The surface this binder covers is one face of a helix, together with a neighboring strand and a short helical stretch beyond it. The patch mixes exposed hydrophobic side chains with charged ones, most of them acidic. It belongs to a bacterial nucleotidyltransferase domain-containing protein, and the sequence used here may be just one domain of it.

Target sequence: MESENKNLLKLKELVTGFLKDEKVTILVFGSRARKENLPFSDVDIGIMPHNGFSDIKLALLREKIEDSSIPYKVDIVNLAEVSQGFRKEVLKDAVIWKD

The binder is a nanobody, numbered sequentially along its chain rather than by an antibody scheme.

Starting nanobody: QVQLVESGGGLVQAGGSLRLSCAASGRTSSISSMGWFRQAPGKEREFVAVVSWSSGITDYAHSVKGRFTISRDNAKNTVYLQMNSLKPEDTAVYYCAVVLRERGLILYLYWGQGTQVTVSS

The predicted pose of the binder on its target:
Amino acid sequence: MESENKNLLKLKELVTGFLKDEKVTILVFGSRARKENLPFSDVDIGIMPHNGFSDIKLALLREKIEDSSIPYKVDIVNLAEVSQGFRKEVLKDAVIWKD
Amino acid sequence: QVQLVESGGGLVQAGGSLRLSCAASGRTSSISSMGWFRQAPGKEREFVAVVSWSSGITDYAHSVKGRFTISRDNAKNTVYLQMNSLKPEDTAVYYCAVVLRERGLILYLYWGQGTQVTVSS
């Protein structure tokens, strides 16, 4: 419980720090956003760019997370490149990390 | 998976030009973007330039804006970096990078082996 909260905060700080100069909304969706997750469940992170954005930065972020001590499997999704239906579903229950 | 082959590196005098190429082969139908990074001795790998595969939108590191131009040839799965007005601080190993979008959602980054660029004063 405490180590889980500490690790999630570590992830949040890494992600928001890596993207701090980008004009993006950062959110968590899926089971963690709905509070239906098990310990060590995947973390689903959605990125909504405000305008022009390179997905190479998201791929780099994924590598940085995998090289870190963070114990989660993390999926990073560019929400500008998904279907409108999927985006709508994600946004229903998302938890905002940066806006 | 995907294989990247860089070419065009070499030794050039300051103020000169080089053109790097990187051809992707293998699983290329899911390319989302391609770009260039560089790593000088004792320094971290840094972003240089990227182009979106579908839209052609480009982005550049501040240090190379106005001197370097990235371009793509989608038919050949190839990205180019035209490097003009080269300076000794541009000396580095230049790495091609490709982002694949797999299973409709997941972005994976693959690296080339690198090509040396040396700019002498």
């Amino acid at each position: 419980m405490e180590s889980e909260n500490k690790n999630l905060l570590k992830l949040k700080e890494l992600v928001t720090g890596f993207l701090k100069d980008e004009k993006v909304t950062i959110l968590v969706f899926g089971s963690r956003a709905r509070k239906e997750n098990l310990p060590f469940s995947d973390v689903d992170i959605g990125i909504m760019p405000h305008n022009g954005f390179s997905d190479i930065k998201l791929a780099l972020l994924r590598e940085k997370i995998e090289d870190s001590s963070i114990p989660y499997k993390v999926d990073i999704v560019n929400l500008a490149e998904v279907s409108q239906g999927f985006r709508k579903e994600v946004l229903k229950d998302a938890v905002i990390w940066k806006d | 998976q995907v294989q990247l082959v860089e070419s065009g590196g070499g030794l050039v005098q300051a103020g000169g030009s080089l053109r790097l190429s990187c051809a992707a082969s293998g699983r290329t139908s899911s390319i989302s973007s391609m770009g260039w990074f560089r790593q000088a001795p004792g320094k971290e790998r840094e972003f240089v330039a990227v182009v979106s595969w579908s839209s052609g939108i480009t982005d550049y590191a501040h240090s190379v804006k106005g001197r370097f131009t990235i371009s793509r040839d989608n038919a050949k799965n190839t990205v180019y970096l035209q490097m003009n007005s080269l300076k000794p601080e541009d000396t580095a190993v230049y790495y091609c990078a490709v982002v694949l979008r797999e299973r409709g959602l997941i972005l994976y980054l693959y690296w080339g082996q690198g090509t040396q660029v040396t700019v002498s004063s």

The structures and outcomes below come from computation, so they are plausible predictions that no experiment has checked.

At the start, most of the contact comes from the nanobody's CDR3 loop, which lies against the target's helix around Asp55 to Glu63 and reaches over to Asp75 and Glu81. CDR1, CDR2 and the framework residues Phe37 and Trp111 also touch the helix. Each trial makes one swap in the nanobody and is compared with the current lead, initially the starting design.

## Trial 1: Arg101Asn

Arg101, in CDR3, rests against the target's Glu81, forming a salt bridge with its side chain and a hydrogen bond with its backbone. With asparagine there, predicted affinity falls, and the model no longer places the nanobody reliably. Asparagine is shorter and uncharged, so it probably cannot supply the reach or the attraction that arginine offers this acidic surface.

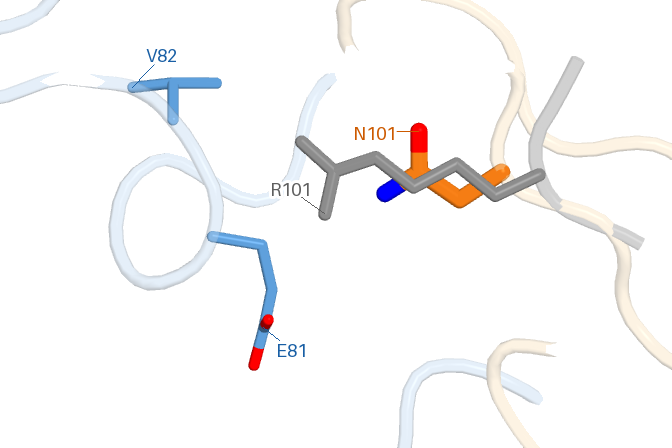
Arg101Asn near Glu81 and Val82, with the old side chain in gray, the new one in orange and the target's residues in blue. Each close-up shows one of several predicted models, with close polar atoms joined by dashes; some don't hold up in repeat predictions, and the text doesn't count them.

## Trial 2: Leu109Phe

Leu109, also in CDR3, sits against Ile56, Ala59, Leu60 and Glu63 on the target's helix. The calculation disfavors phenylalanine in its place and yields no dependable binding pose. The swap keeps the position hydrophobic, so shape is the likelier problem: a broad, rigid ring may not fit where leucine does.

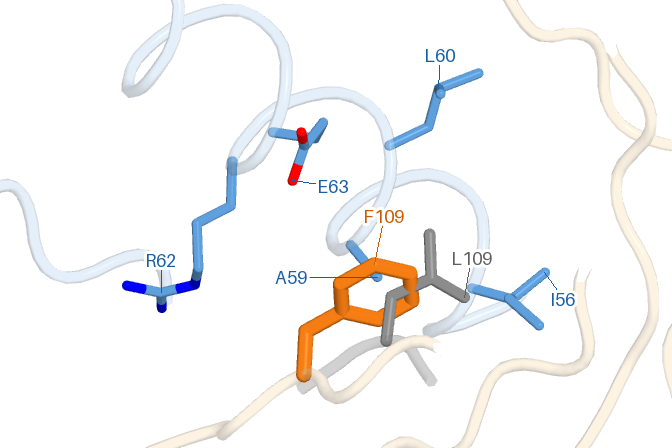
Leu109Phe beside the target's Ile56, Ala59, Leu60, Arg62 and Glu63.

## Trial 3: Tyr108Gln

Next door in CDR3, Tyr108 leans on the target's Arg62. Swapping it for glutamine leaves predicted affinity about the same, and the lead is unchanged. Gln108 hydrogen bonds to Arg62, and the nanobody's Arg101 gains a salt bridge with the target's Asp55. These polar contacts seem to be an even trade for the lost ring.

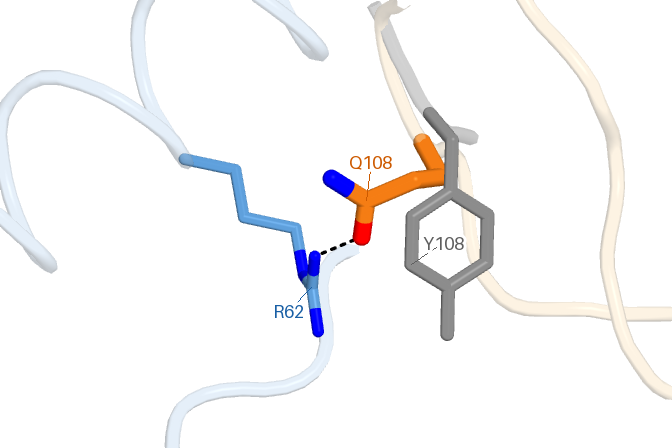
Tyr108Gln and the target's Arg62.

## Trial 4: Gly35Asp

Gly35, at the end of CDR1, has no consistent contact with the target. When it becomes aspartate, predicted affinity decreases and the docking turns uncertain. There is no lost contact to explain this. One possibility is that glycine leaves needed room near the target's Ile56, where a charged side chain would be awkward to bury.

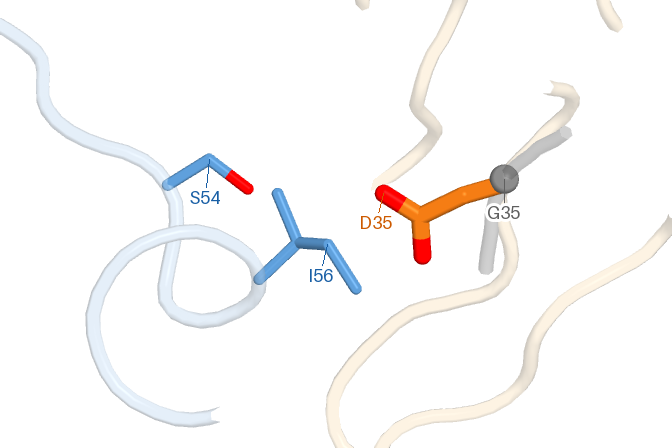
Gly35Asp near the target's Ser54 and Ile56.

## Trial 5: Tyr108Asn

This swap replaces the ring that lies against the target's Arg62 with asparagine, a shorter relative of glutamine. Predicted affinity holds roughly steady, so the starting design remains the lead. Asn108 hydrogen bonds to Arg62, while the nanobody's Ser33 loses its bond to the target's Asp55. Position 108 apparently accepts a neutral amide of either length about as readily as tyrosine.

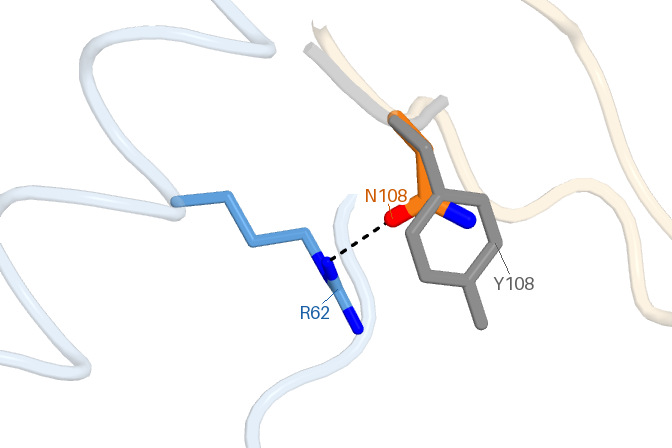
Tyr108Asn alongside the target's Arg62.

## Trial 6: Val50Ile

Val50, in CDR2, touches the target's Ile56, and isoleucine extends it by a single carbon. Predicted affinity falls, with no trustworthy pose for the complex. The nanobody's Phe37, Val99 and Leu109 also gather around Ile56, so there may be no space for even this small addition.

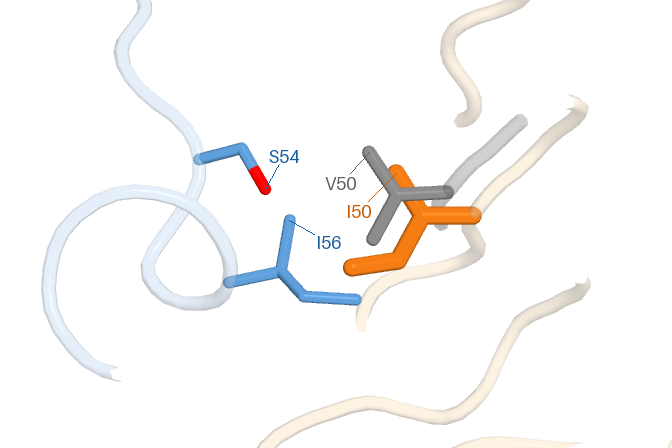
Val50Ile next to the target's Ser54 and Ile56.

## Trial 7: Ser32Ile

Ser32, in CDR1, hydrogen bonds to the target's Asp55. Isoleucine at this position is disfavored by the calculation, which cannot settle on how the proteins meet. The swap removes a hydroxyl and sets a bulky, oily group beside a carboxylate, probably depriving Asp55 of a polar partner.

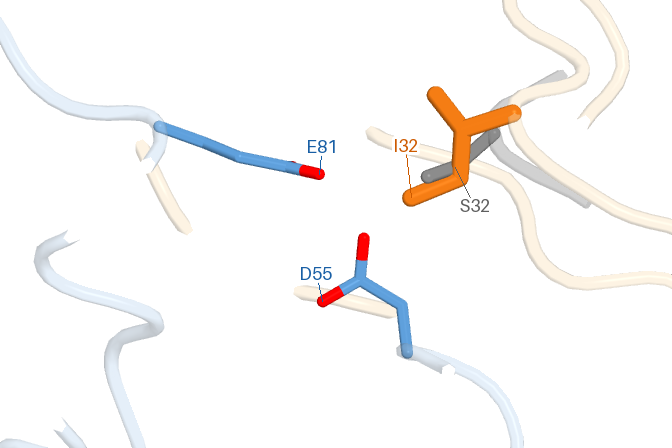
Ser32Ile with the target's Asp55 and Glu81.

## Trial 8: Ile106Gln

Ile106, in CDR3, rests on Asp75 in the target's strand. With glutamine in its place, predicted affinity rises, and this design becomes the current lead.

Gln106 keeps the contact with Asp75 and adds hydrogen bonds to the target's Arg62 and the backbone of Ile76. The nanobody's Leu107 also picks up a contact with Ala59 on the helix. An amide can both donate and accept hydrogen bonds, which likely suits this polar spot between helix and strand better than a plain hydrocarbon.

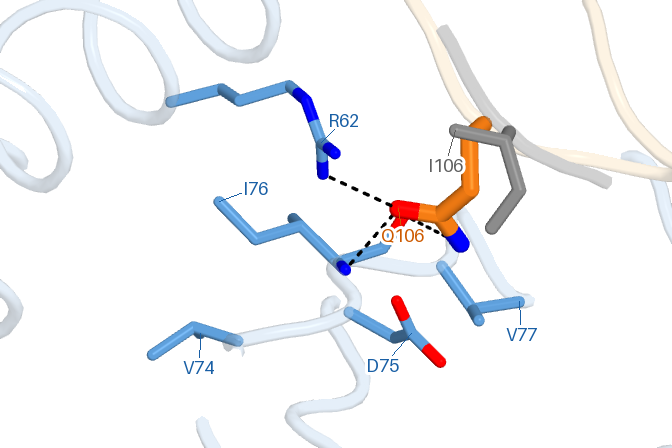
Ile106Gln among the target's Arg62, Val74, Asp75, Ile76 and Val77.

## Trial 9: Val99Lys

Val99, near the start of CDR3, nestles against the target's Ile56 and Ala59. Changing it to lysine makes predicted affinity fall sharply, and the model loses confidence in the pose. The target's Asp55 is close by, but valine's partners are hydrophobic, and forcing a long, charged chain between them is probably costly.

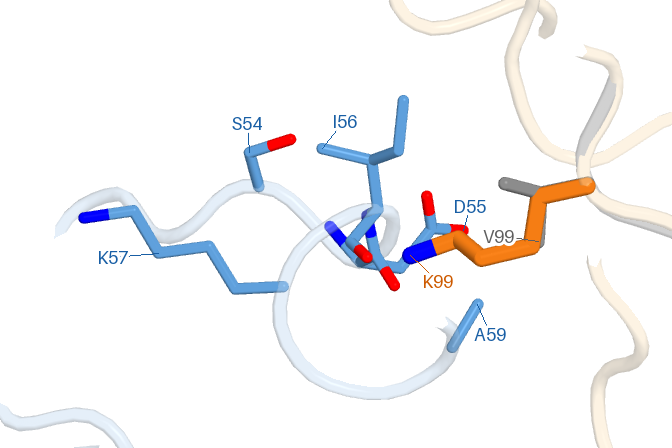
Val99Lys laid onto the earlier design's pose, near the target's Asp55, Ile56, Lys57 and Ala59.

## Trial 10: Leu107Tyr

Leu107, in CDR3, lies across the target's Asp55, Leu58 and Ala59. Tyrosine there makes little difference to predicted affinity, and the lead keeps its leucine. Tyr107 covers the same residues and its backbone hydrogen bonds to the target's Arg62, but the nanobody's Arg101 loses its salt bridge with Glu81. The gain and the loss may cancel.

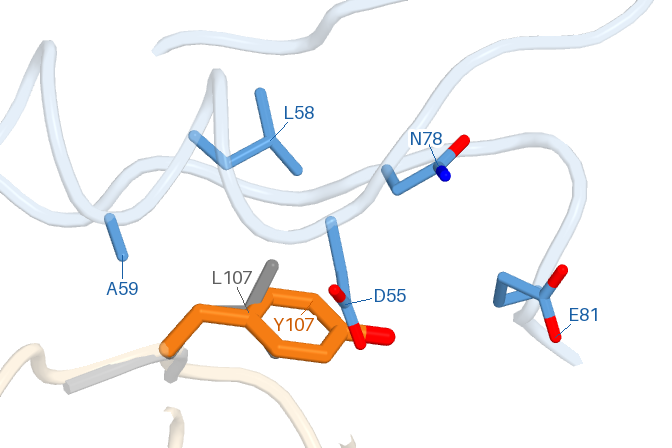
Leu107Tyr by the target's Asp55, Leu58, Ala59, Asn78 and Glu81.

## Trial 11: Leu109Ile

Here the leucine touching the target's Ile56, Ala59, Leu60 and Glu63 becomes its isomer, isoleucine. Predicted affinity increases greatly, and the new lead carries both Gln106 and Ile109.

Ile109 touches exactly the same residues, so the contacts alone do not explain the gain. Isoleucine branches closer to the backbone, which may fit the helix surface more snugly or steady this end of CDR3.

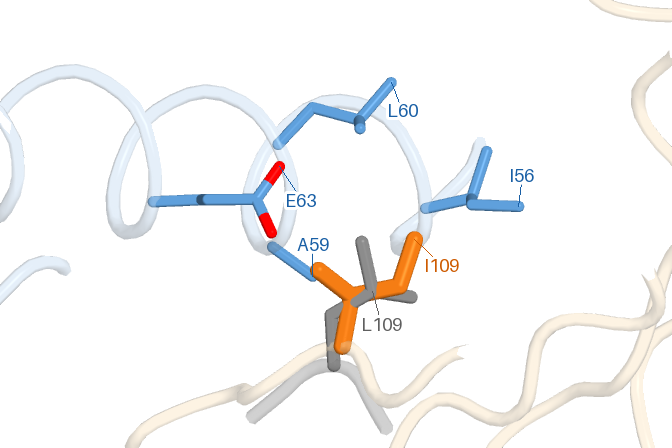
Leu109Ile against the target's Ile56, Ala59, Leu60 and Glu63.

## Trial 12: Leu107Tyr with Ile109 present

The tyrosine swap returns on the updated lead, where Leu107 touches the target's Asp55, Leu58 and Ala59 and already has a backbone hydrogen bond to Arg62. This time the calculation favors it, and Tyr107 joins Gln106 and Ile109 in the lead.

Tyrosine keeps those contacts and also reaches the target's Glu81, touching it and forming a hydrogen bond. Elsewhere, the nanobody's Val99 gains contact with Asp55, and its Leu105 with Glu81. Ile109 may position the loop so that the ring can span the gap from the helix to Glu81. A swap that is neutral in one design can be worth retrying once a neighbor changes.

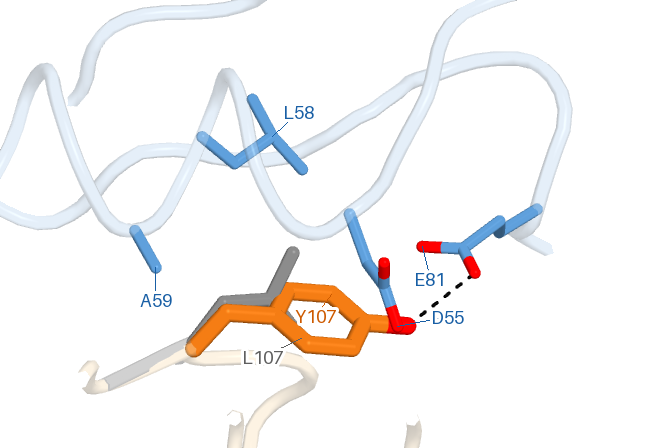
Leu107Tyr with the target's Asp55, Leu58, Ala59 and Glu81.

## Trial 13: Ile109Lys

Lysine replaces the isoleucine that sits on the target's Ile56, Ala59, Leu60 and Glu63. The result is a steep fall in predicted affinity and an unreliable pose. Lysine could in principle pair with Glu63, but the rest of this patch is hydrophobic and probably calls for a compact, uncharged partner.

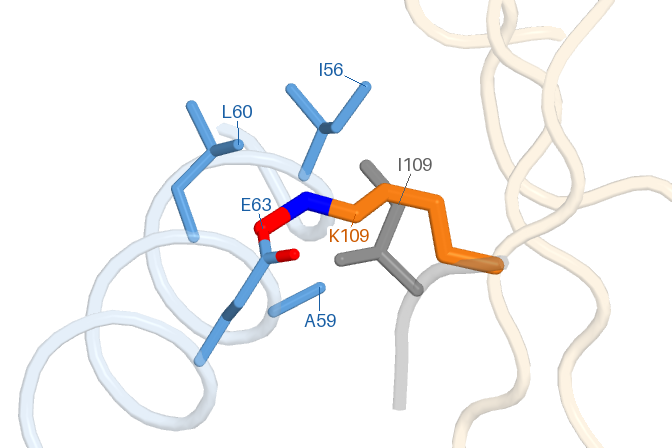
Ile109Lys facing the target's Ile56, Ala59, Leu60 and Glu63.

## Trial 14: Tyr108Asp

Tyr108 still lies against the target's Arg62, and aspartate offers that arginine an opposite charge. The calculation strongly disfavors the swap.

Asp108 does form a salt bridge with Arg62, and the nanobody's Arg101 regains its own with Glu81. However, Leu105 and Tyr107 no longer nestle against Glu81, and Val99 slips away from Asp55. Since neutral amides were tolerated here in the starting design, the charge is the likely culprit, perhaps because the target's Glu63 and Glu66 are nearby. New salt bridges do not guarantee a better interface.

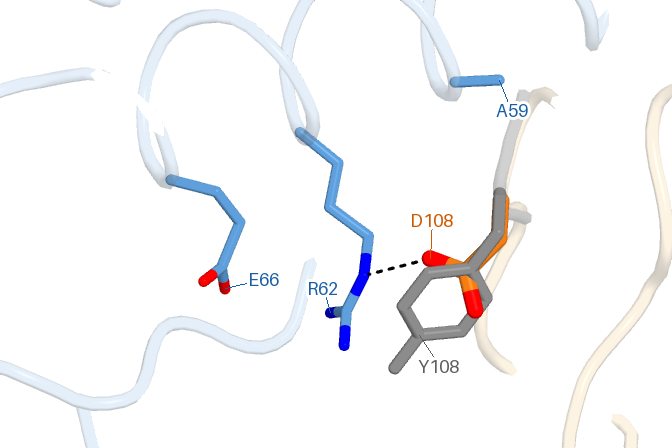
Tyr108Asp near the target's Ala59, Arg62 and Glu66.

## Trial 15: Ile109Tyr

This swap puts tyrosine where isoleucine meets the target's Ile56, Ala59, Leu60 and Glu63. Predicted affinity decreases substantially, and no convincing arrangement of the complex emerges. Together with the phenylalanine result, this suggests that an aromatic ring is too large or too flat for the site.

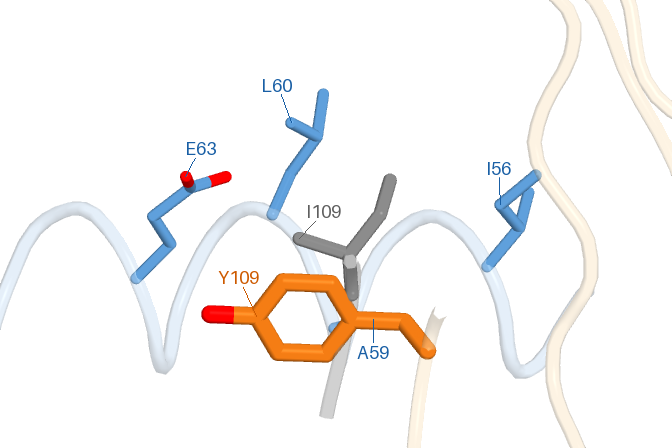
Ile109Tyr over the target's Ile56, Ala59, Leu60 and Glu63.

## Trial 16: Val99Arg

In the current lead, Val99 touches the target's Asp55, Ile56 and Ala59. Arginine in its place is heavily disfavored by the calculation and leaves the nanobody's position in doubt. As with lysine, any attraction to Asp55 appears too little to make up for crowding a long, charged side chain into a space that suits valine.

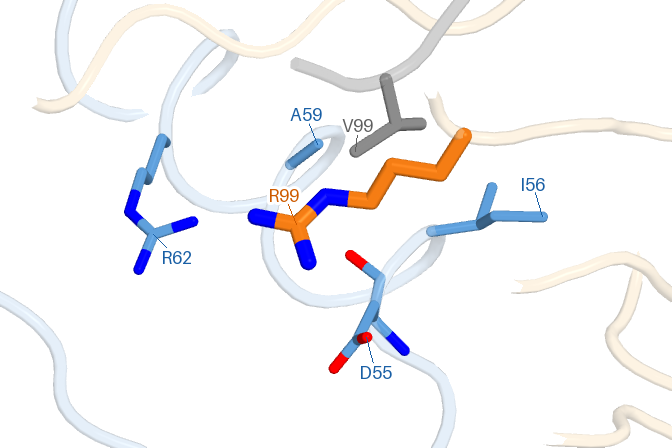
Val99Arg beside the target's Asp55, Ile56, Ala59 and Arg62.

## Trial 17: Gln106Arg

Gln106 rests against the target's Arg62 and Asp75, hydrogen bonding to Arg62 and the backbone of Ile76. On switching to arginine, predicted affinity falls a long way.

Arg106 forms a salt bridge with Asp75, but it gives up glutamine's hydrogen bonds and brings a positive charge close to Arg62. The nanobody's Tyr107 also stops resting against Glu81. With opposite charges flanking this position, a neutral amide can probably get along with both, whereas arginine attracts one and repels the other.

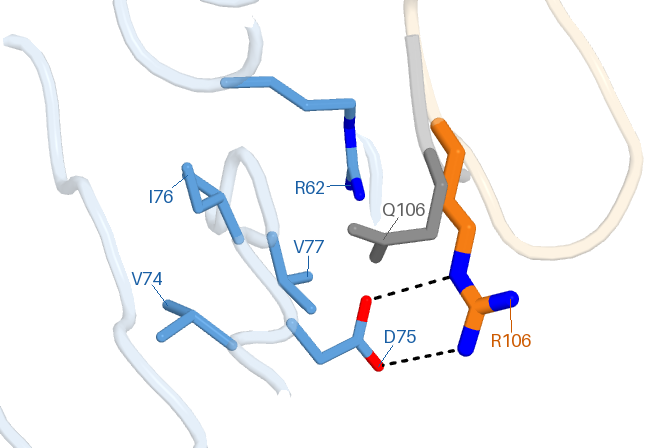
Gln106Arg amid the target's Arg62, Val74, Asp75, Ile76 and Val77.

## What this target wants

The best design is the lead from trial 12, which carries Ile106Gln, Leu107Tyr and Leu109Ile, all in CDR3. Its predicted affinity is far higher than that of the starting design, and its interface is modelled with confidence.

Final nanobody: QVQLVESGGGLVQAGGSLRLSCAASGRTSSISSMGWFRQAPGKEREFVAVVSWSSGITDYAHSVKGRFTISRDNAKNTVYLQMNSLKPEDTAVYYCAVVLRERGLQYYIYWGQGTQVTVSS

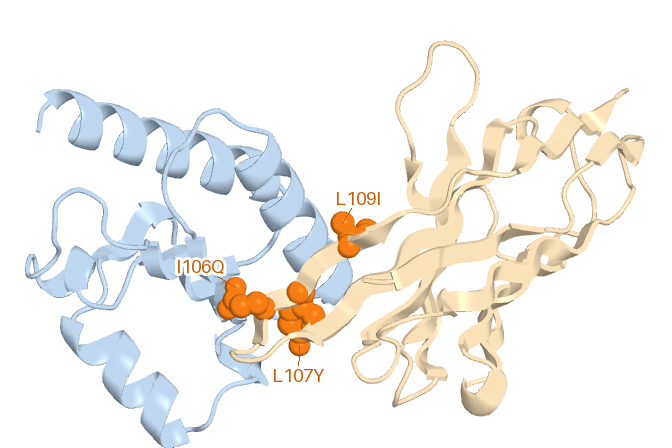
The whole final complex, with the target in pale blue, the nanobody in pale orange and the side chains that differ from the start as orange spheres.

The predictions favor compact hydrophobic side chains against the target's Ile56, Ala59 and Leu60. In this nanobody, that means isoleucine at 109 and valine at 50 and 99, with Gly35 left small. The framework's Phe37 and Trp111 complete the cover, with Trp111 also hydrogen bonding to the target's Glu63, though neither was varied.

Around that patch, the predictions favor neutral side chains that can hydrogen bond. The nanobody's Ser32 and Ser33 engage Asp55, its Gln106 links Arg62 to the strand at Ile76, and its Tyr107, with Ile109 present, stretches from the helix to Glu81. Position 108 is more forgiving, with tyrosine, glutamine and asparagine faring alike in the starting design. Arg101 is preferred to asparagine at the start, although it makes no steady contact in the final complex.

The changes to avoid, by these calculations, are aromatic rings or lysine at 109, long basic side chains at 99, extra bulk at 50 and a hydrophobic replacement for Ser32. Adding charge is disfavored in every case tried, including aspartate at 35 or 108 and arginine at 106, even where a salt bridge forms. Despite its many charged residues, this surface is predicted to reward a close fit and neutral hydrogen bonding partners most.